The binder covered a mostly helical surface on a TFAR19-like protein from Encephalitozoon cuniculi, annotated as similar to the cell apoptosis-related gene TFAR19. Two stretches of the target formed this surface, both mixing charged side chains with nonpolar ones.

Target sequence: MDQSDELIRRILDERSLEALCTLKHINKEKGEGLQNMLVQHFYATRRPIVYDEYIEIAKKMEEKSSSPVVNFKRRGSFFDLDDI

Starting design, a 93-residue minibinder: HLSRLERRMARRMRQSIRLMKLMKDGILEYFRREGIEDPEEFTEEDFERVFAEVVRRYGDEFEPDIIEWLGEQLAIYLANPENLRDFLELNLN

The two are predicted to dock like this:
Amino acid sequence: MDQSDELIRRILDERSLEALCTLKHINKEKGEGLQNMLVQHFYATRRPIVYDEYIEIAKKMEEKSSSPVVNFKRRGSFFDLDDI
Amino acid sequence: HLSRLERRMARRMRQSIRLMKLMKDGILEYFRREGIEDPEEFTEEDFERVFAEVVRRYGDEFEPDIIEWLGEQLAIYLANPENLRDFLELNLN
């Protein structure tokens, strides 16, 4: 009887709810983490979350949780000039 | 007389699991064929090639909106190499 599970069904449209359920199936920890982020987003905006917003929040989660094993300096466009 | 929504979602979940299994197998074959040994070498373009091939071979099994929707979900998820590693080890049978 999880109250947050009932809440999330009211917050998300059907397409987003299916996506969240699929993520929970393949990776329960990440699915529950994303659900928490979606609930926090709802409390900040006071609006239901449409699929496009779900997608952006999911992308943010993956960017943060791709925890860099080494997080001091990023290769990429910013600067890797001295990358040995 | 159960929720029609619940039965529809369960059916769609079964299709999604089947399509994910086909994608897992397709990515593994793609790794072998292209000589990719490190998941970090797997690009969005590689994903799109594998997904297109899976859809071409097996797409008739699936509702078209599941194909488009799941492709978007997998593109987001598998762009993280840690998720790709986990996905390739996942038992989807």
């Amino acid at each position: 009887m999880d109250q947050s599970d009932e809440l999330i069904r009211r917050i998300l449209d059907e397409r987003s709810l299916e996506a969240l359920c699929t993520l929970k199936h393949i990776n329960k920890e990440k699915g529950e983490g994303l659900q928490n982020m979606l609930v926090q987003h709802f409390y900040a905006t006071r609006r239901p979350i449409v699929y496009d917003e779900y997608i952006e929040i999911a992308k943010k989660m993956e960017e943060k949780s791709s925890s860099p094993v080494v997080n001091f300096k990023r290769r990429g466009s910013f600067f890797d000039l001295d990358d040995i | 007389h159960l929720s029609r929504l619940e039965r529809r979602m369960a059916r769609r979940m079964r299709q999604s699991i089947r399509l994910m299994k086909l994608m897992k197998d397709g990515i593994l074959e793609y790794f072998r064929r292209e000589g990719i040994e490190d998941p970090e070498e797997f690009t969005e373009e590689d994903f799109e090639r594998v997904f297109a091939e899976v859809v071409r071979r097996y797409g008739d099994e699936f509702e078209p909106d599941i194909i488009e929707w799941l492709g978007e979900q997998l593109a987001i998820y598998l762009a993280n190499p840690e998720n790709l590693r986990d996905f390739l080890e996942l038992n989807l049978n």

Helix 1 of the binder lay along the target from E14 to I26. Helix 3 bridged that stretch and the second one, around the target's Y51, I55 and K59, while helix 4 and the loop before it reached the target's K30 and E62. All structures and binding changes described here were predicted by a model, not measured. Each mutant was made from the working design, the best one up to that point, and compared with it.

## Mutant 1: E72G

E72G underperformed in silico by a wide margin. In helix 3 of the binder, E72 had hydrogen-bonded to the target's Y51, whereas glycine kept no steady contact. Glycine has no side chain to reach a tyrosine hydroxyl and also tends to loosen helices, so both effects may have contributed.

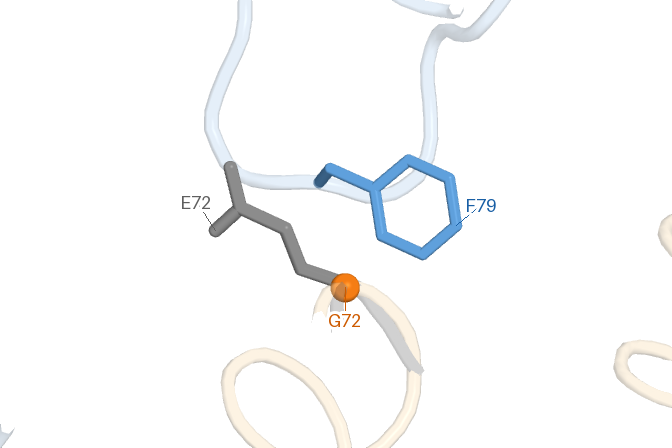
E72G near the target's F79, with the old binder overlaid on the new pose, the old side chain in gray, the new residue in orange and the target in blue. In every panel, a dashed line is a polar contact in that particular model; the description keeps to bonds found in a majority of the models.

## Mutant 2: I76D

I76D, also in helix 3, was predicted to be very harmful. The isoleucine had rested against the target's I55 and K59, but aspartate found no lasting partner and the binder shifted. Its M13 left the target's T22, and its W69 and E72 lost their hydrogen bonds to the target's R15 backbone and Y51. A short, charged side chain was probably a poor match for the nonpolar surface of I55 and the lysine's hydrocarbon stem.

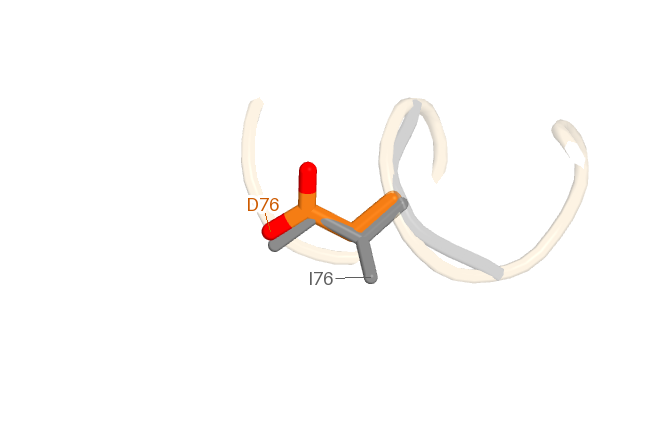
I76D, with the old binder overlaid on the new pose and no target residue near enough to draw.

## Mutant 3: E82R

The charge reversal E82R was predicted to be harmless but brought no gain. This helix 4 position only grazed the target's S65, with either glutamate or arginine, which suggested that its charge mattered little. The working design kept E82.

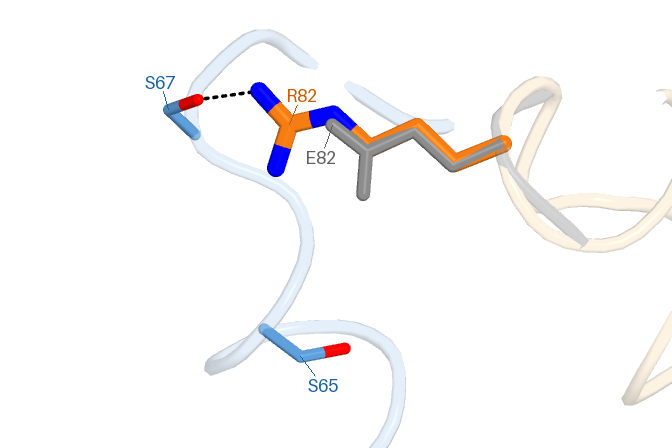
E82R beside the target's S65 and S67, with the old binder overlaid on the new pose.

## Mutant 4: R12M

R12M underperformed the working design in silico. From helix 1, the arginine had both lain against the target's E18 and formed a salt bridge with it. Methionine preserved the packing but could not pair with the charge. That loss may have been the cost in this design, and a new contact between the binder's I76 and the target's A58 did not make up for it.

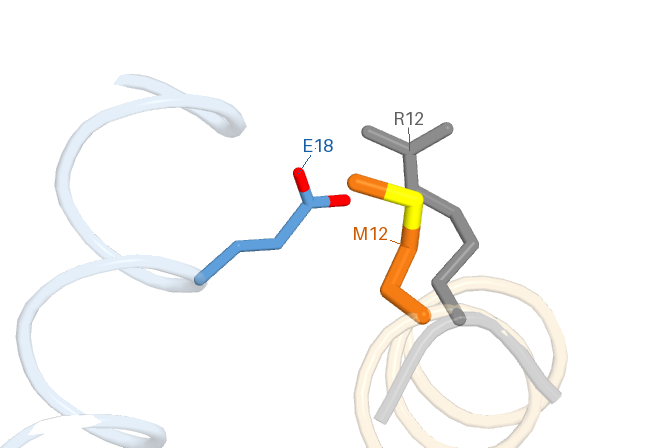
R12M beside the target's E18, with the old binder overlaid on the new pose.

## Mutant 5: M13I

With M13I, the binder underperformed badly in silico. The methionine, in helix 1, had nestled against the target's C21 and T22, which isoleucine only brushed. Both side chains are hydrophobic, so shape was the likely problem: methionine is long and flexible, while isoleucine branches next to the backbone and reaches less far.

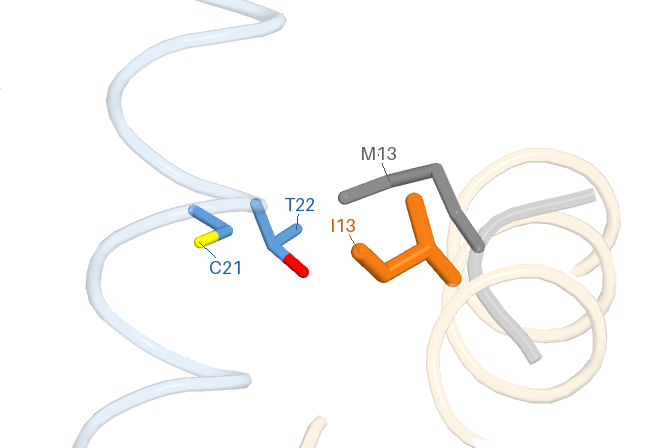
M13I with the target's C21 and T22.

## Mutant 6: N83Y

N83Y was predicted to be severely harmful. In helix 4, the asparagine had hydrogen-bonded to both K30 and E62 of the target and leaned on K30. An amide can accept a bond from lysine while donating one to glutamate, and a bulky ring plausibly could not fit the same role. The mutant's placement on the target was too uncertain for its contacts to be interpreted.

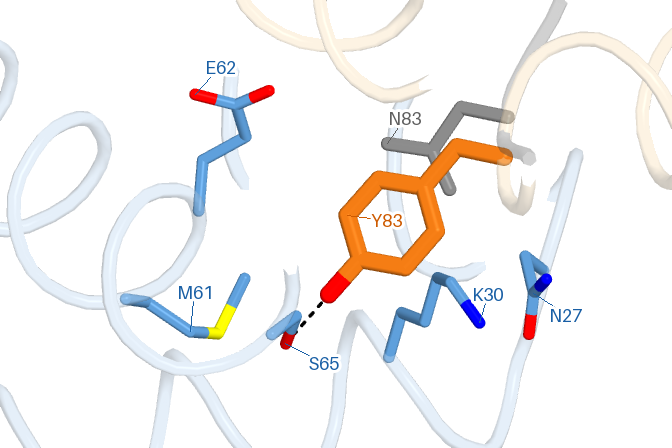
N83Y with the target's N27, K30, M61, E62 and S65.

## Mutant 7: E82K

E82K performed on a par with the working design in silico and was not kept. The glutamate's faint contact with the target's S65 disappeared with lysine. As with arginine, a positive charge at this edge of the interface seemed to make no difference.

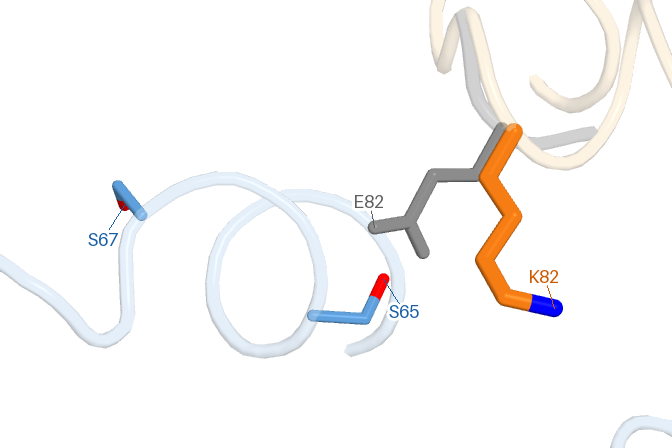
E82K near the target's S65 and S67.

## Mutant 8: E72Q

The substitution E72Q was predicted to be harmless. Glutamine retained the hydrogen bond to the target's Y51, and elsewhere the binder's E6 gained a salt bridge with the target's R9. Set beside the glycine mutant, this suggested that position 72 needed a side chain able to bond to the tyrosine more than it needed a charge. With no net gain, E72 stayed.

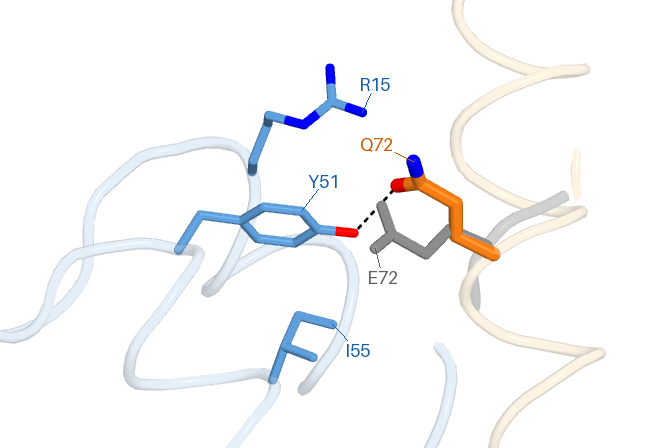
E72Q with the target's R15, Y51 and I55.

## Mutant 9: I17K

I17K left predicted binding essentially unchanged. In helix 1, lysine lay against the target's H25 just as isoleucine had. Its hydrocarbon stem could presumably supply that contact while its charged tip stayed in water. The working design retained the isoleucine.

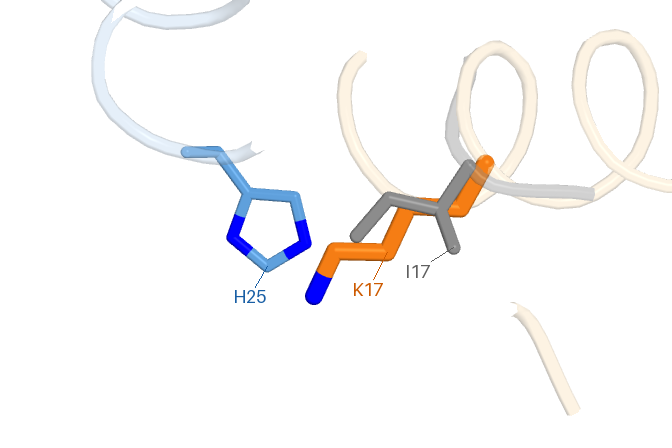
I17K against the target's H25.

## Mutant 10: E82A

E82A, too, was predicted to be harmless, and it was not adopted. Alanine gave up the glancing contact with the target's S65. Acidic, basic and small side chains had now fared alike at binder position 82, so it appeared to contribute little to the interface.

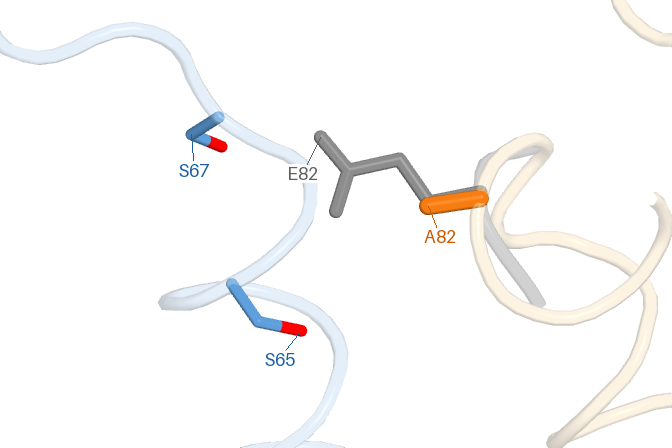
E82A near the target's S65 and S67.

## Mutant 11: Q73H

Q73H was predicted to be harmful. The glutamine, in helix 3, had touched the target's A19 and hydrogen-bonded to Y51. Histidine did both and also pressed against the target's Y51 and Y54, while the binder's W69 picked up the target's T22. These added contacts did not explain the decline, though a rigid ring may have been awkward to accommodate here.

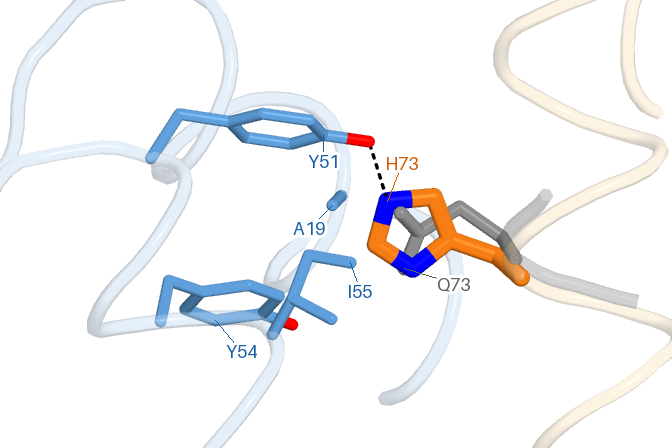
Q73H with the target's A19, Y51, Y54 and I55.

## Mutant 12: N80I

The N80I mutant underperformed in silico. From the loop before helix 4, the asparagine had hydrogen-bonded to the target's E62, whereas isoleucine merely skimmed the target's E62 and S66. A nonpolar side chain offers a carboxylate no hydrogen bond, which was the likely cause.

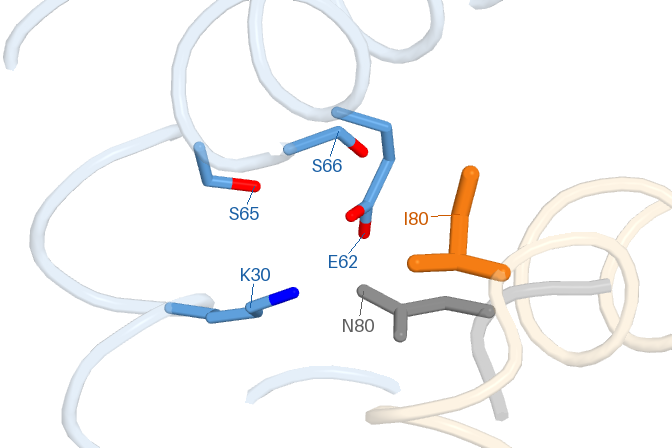
N80I with the target's K30, E62, S65 and S66.

## Mutant 13: Q73N

Q73N outperformed the working design in silico and replaced it. Asparagine, one carbon shorter than glutamine, held the hydrogen bond to the target's Y51 but no longer touched A19. The binder's W69 also lost its bond to the target's R15 backbone and its packing with Y51. The contacts alone did not account for the gain. Together with the histidine result, it hinted that a compact polar group fitted this spot best.

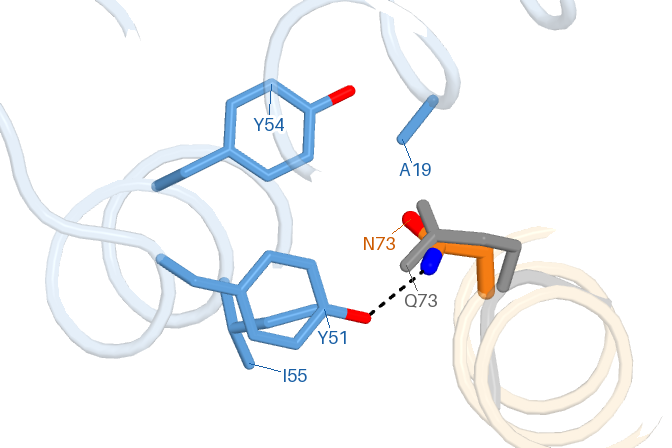
Q73N with the target's A19, Y51, Y54 and I55.

## Mutant 14: W69M

W69M, added to Q73N, was predicted to be helpful and joined the working design. In helix 3, the tryptophan had by then been lying across the target's R15, E18, A19 and T22. Methionine kept the first three and exchanged T22 for Y51.

Its neighbors in the binder adjusted as well. E68 came against the target's R15, L70 took up the contact with T22, and E72 formed a salt bridge with R15 while losing contact with I55. The slimmer, more flexible side chain may have let the helix settle more favorably against the target.

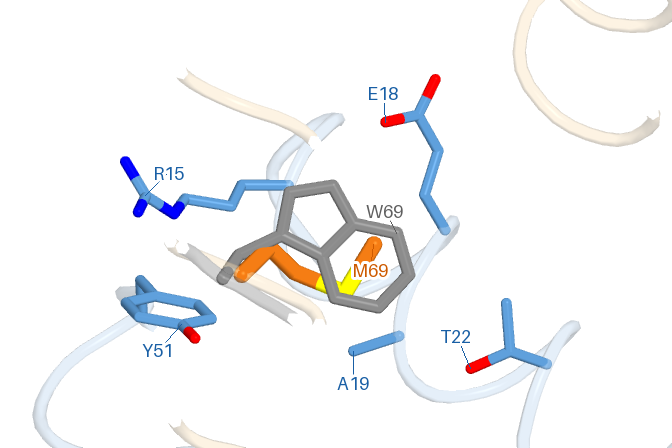
W69M with the target's R15, E18, A19, T22 and Y51.

## Mutant 15: P81E

P81E was predicted to be harmless, with no advantage that would carry it forward. Neither proline nor glutamate at this helix 4 position made steady contact with the target, which fitted the neutral result. The binder's M69 lost its contact with the target's Y51 at no evident cost.

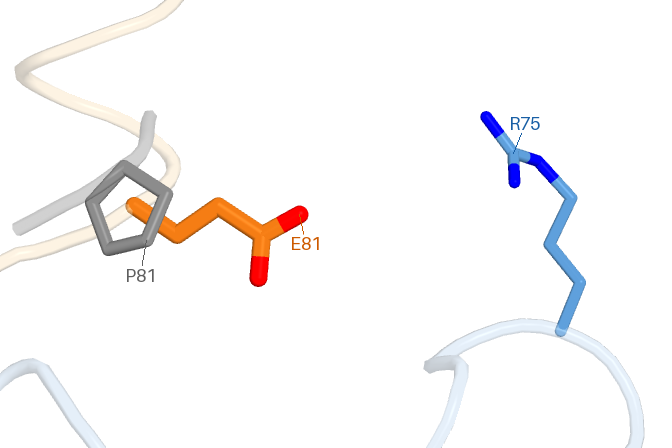
P81E near the target's R75.

## Mutant 16: R12V

In silico, R12V roughly matched the working design, which kept its arginine. Valine traded the salt bridge with the target's E18 for simple packing. The binder's M9 gained contacts with the target's E18 and C21, while its M69 and L70 lost Y51 and T22, respectively.

The salt bridge was therefore dispensable here, although R12M had underperformed. The extra packing by M9 may have compensated, but the two substitutions were made in different working designs and could not be compared directly.

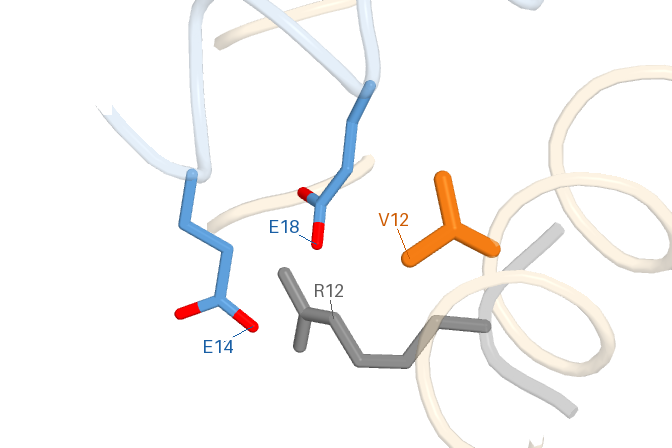
R12V with the target's E14 and E18.

## Mutant 17: D86Q

D86Q had a neutral predicted effect and was left out. The aspartate in helix 4 had no steady partner, while the longer glutamine reached the backbone of the target's I26 with a hydrogen bond. The binder's M69 again lost the target's Y51. The new bond may have been worth little because it had to compete with water.

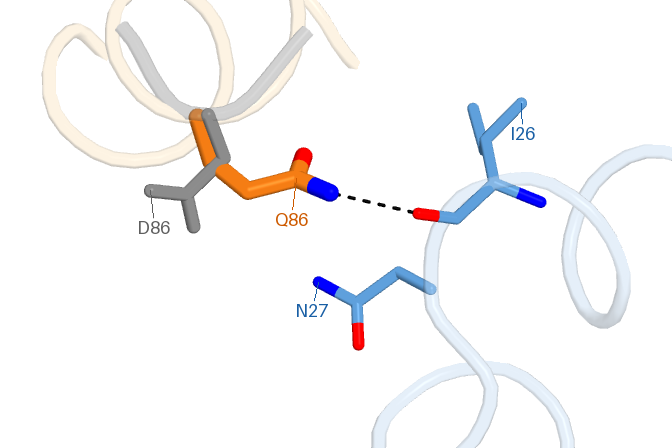
D86Q with the target's I26 and N27.

## Mutant 18: F87I

F87I greatly underperformed in silico and was discarded. The phenylalanine, in helix 4, had only lightly touched the target's I26, and isoleucine made no steady contact. The effects spread further: the binder's M69, L70 and L90 lost the target's E18, T22 and I26, respectively, though its I76 gained A58. So small a direct contact hardly explained the drop. The ring may have supported the binder's own core, holding those other residues in place.

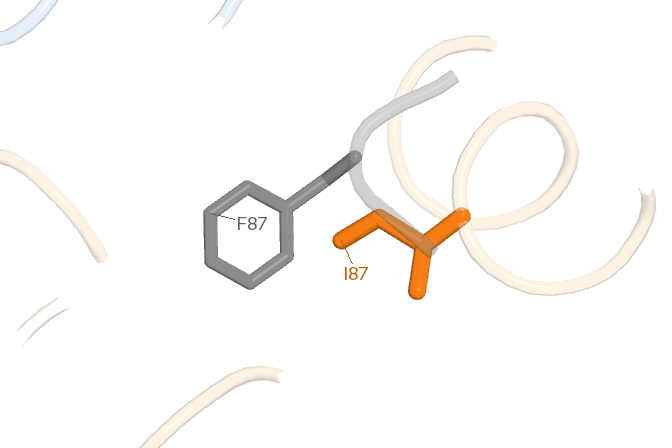
F87I, with the old binder overlaid on the new pose and no target residue near enough to draw.

## The final design

The best design overall carried W69M+Q73N. It far outperformed the starting design in silico, and its interface was predicted with confidence.

Final sequence: HLSRLERRMARRMRQSIRLMKLMKDGILEYFRREGIEDPEEFTEEDFERVFAEVVRRYGDEFEPDIIEMLGENLAIYLANPENLRDFLELNLN

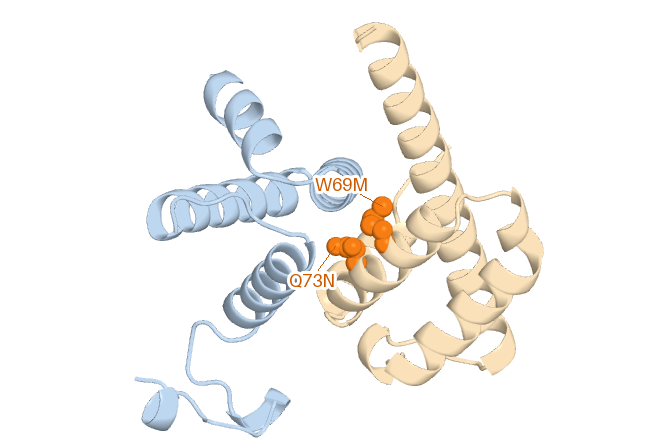
The final complex, with the target in pale blue, the binder in pale orange and the substituted side chains M69 and N73 as orange spheres.

## What the predictions favored

Along helix 3, the predictions favored a flexible methionine at binder position 69, over the target's R15, E18 and A19. The target's Y51 was best served by two hydrogen-bonding partners: a compact asparagine at 73, and glutamate at 72, where glutamine also sufficed in the starting design. Isoleucine at 76 suited the target's I55 and K59. Glycine at 72, histidine at 73 and aspartate at 76 were choices to avoid.

In helix 1, the target's C21 and T22 favored methionine's reach at position 13 over a branched isoleucine. Arginine at 12 paired with the target's E18, though the value of that salt bridge seemed to depend on context. Toward the far end, the target's E62 and K30 favored small amides at 80 and 83 over the nonpolar or bulky replacements tried. Phenylalanine at 87 was best retained despite its slight contact with the target.

Binder positions 17, 81, 82 and 86 tolerated the substitutions tried without a predicted gain. R8, M20, Y77 and L90 also contacted the target but were never varied. Overall, the predictions favored side chains of the right length and shape, and extra contacts alone did not ensure an improvement.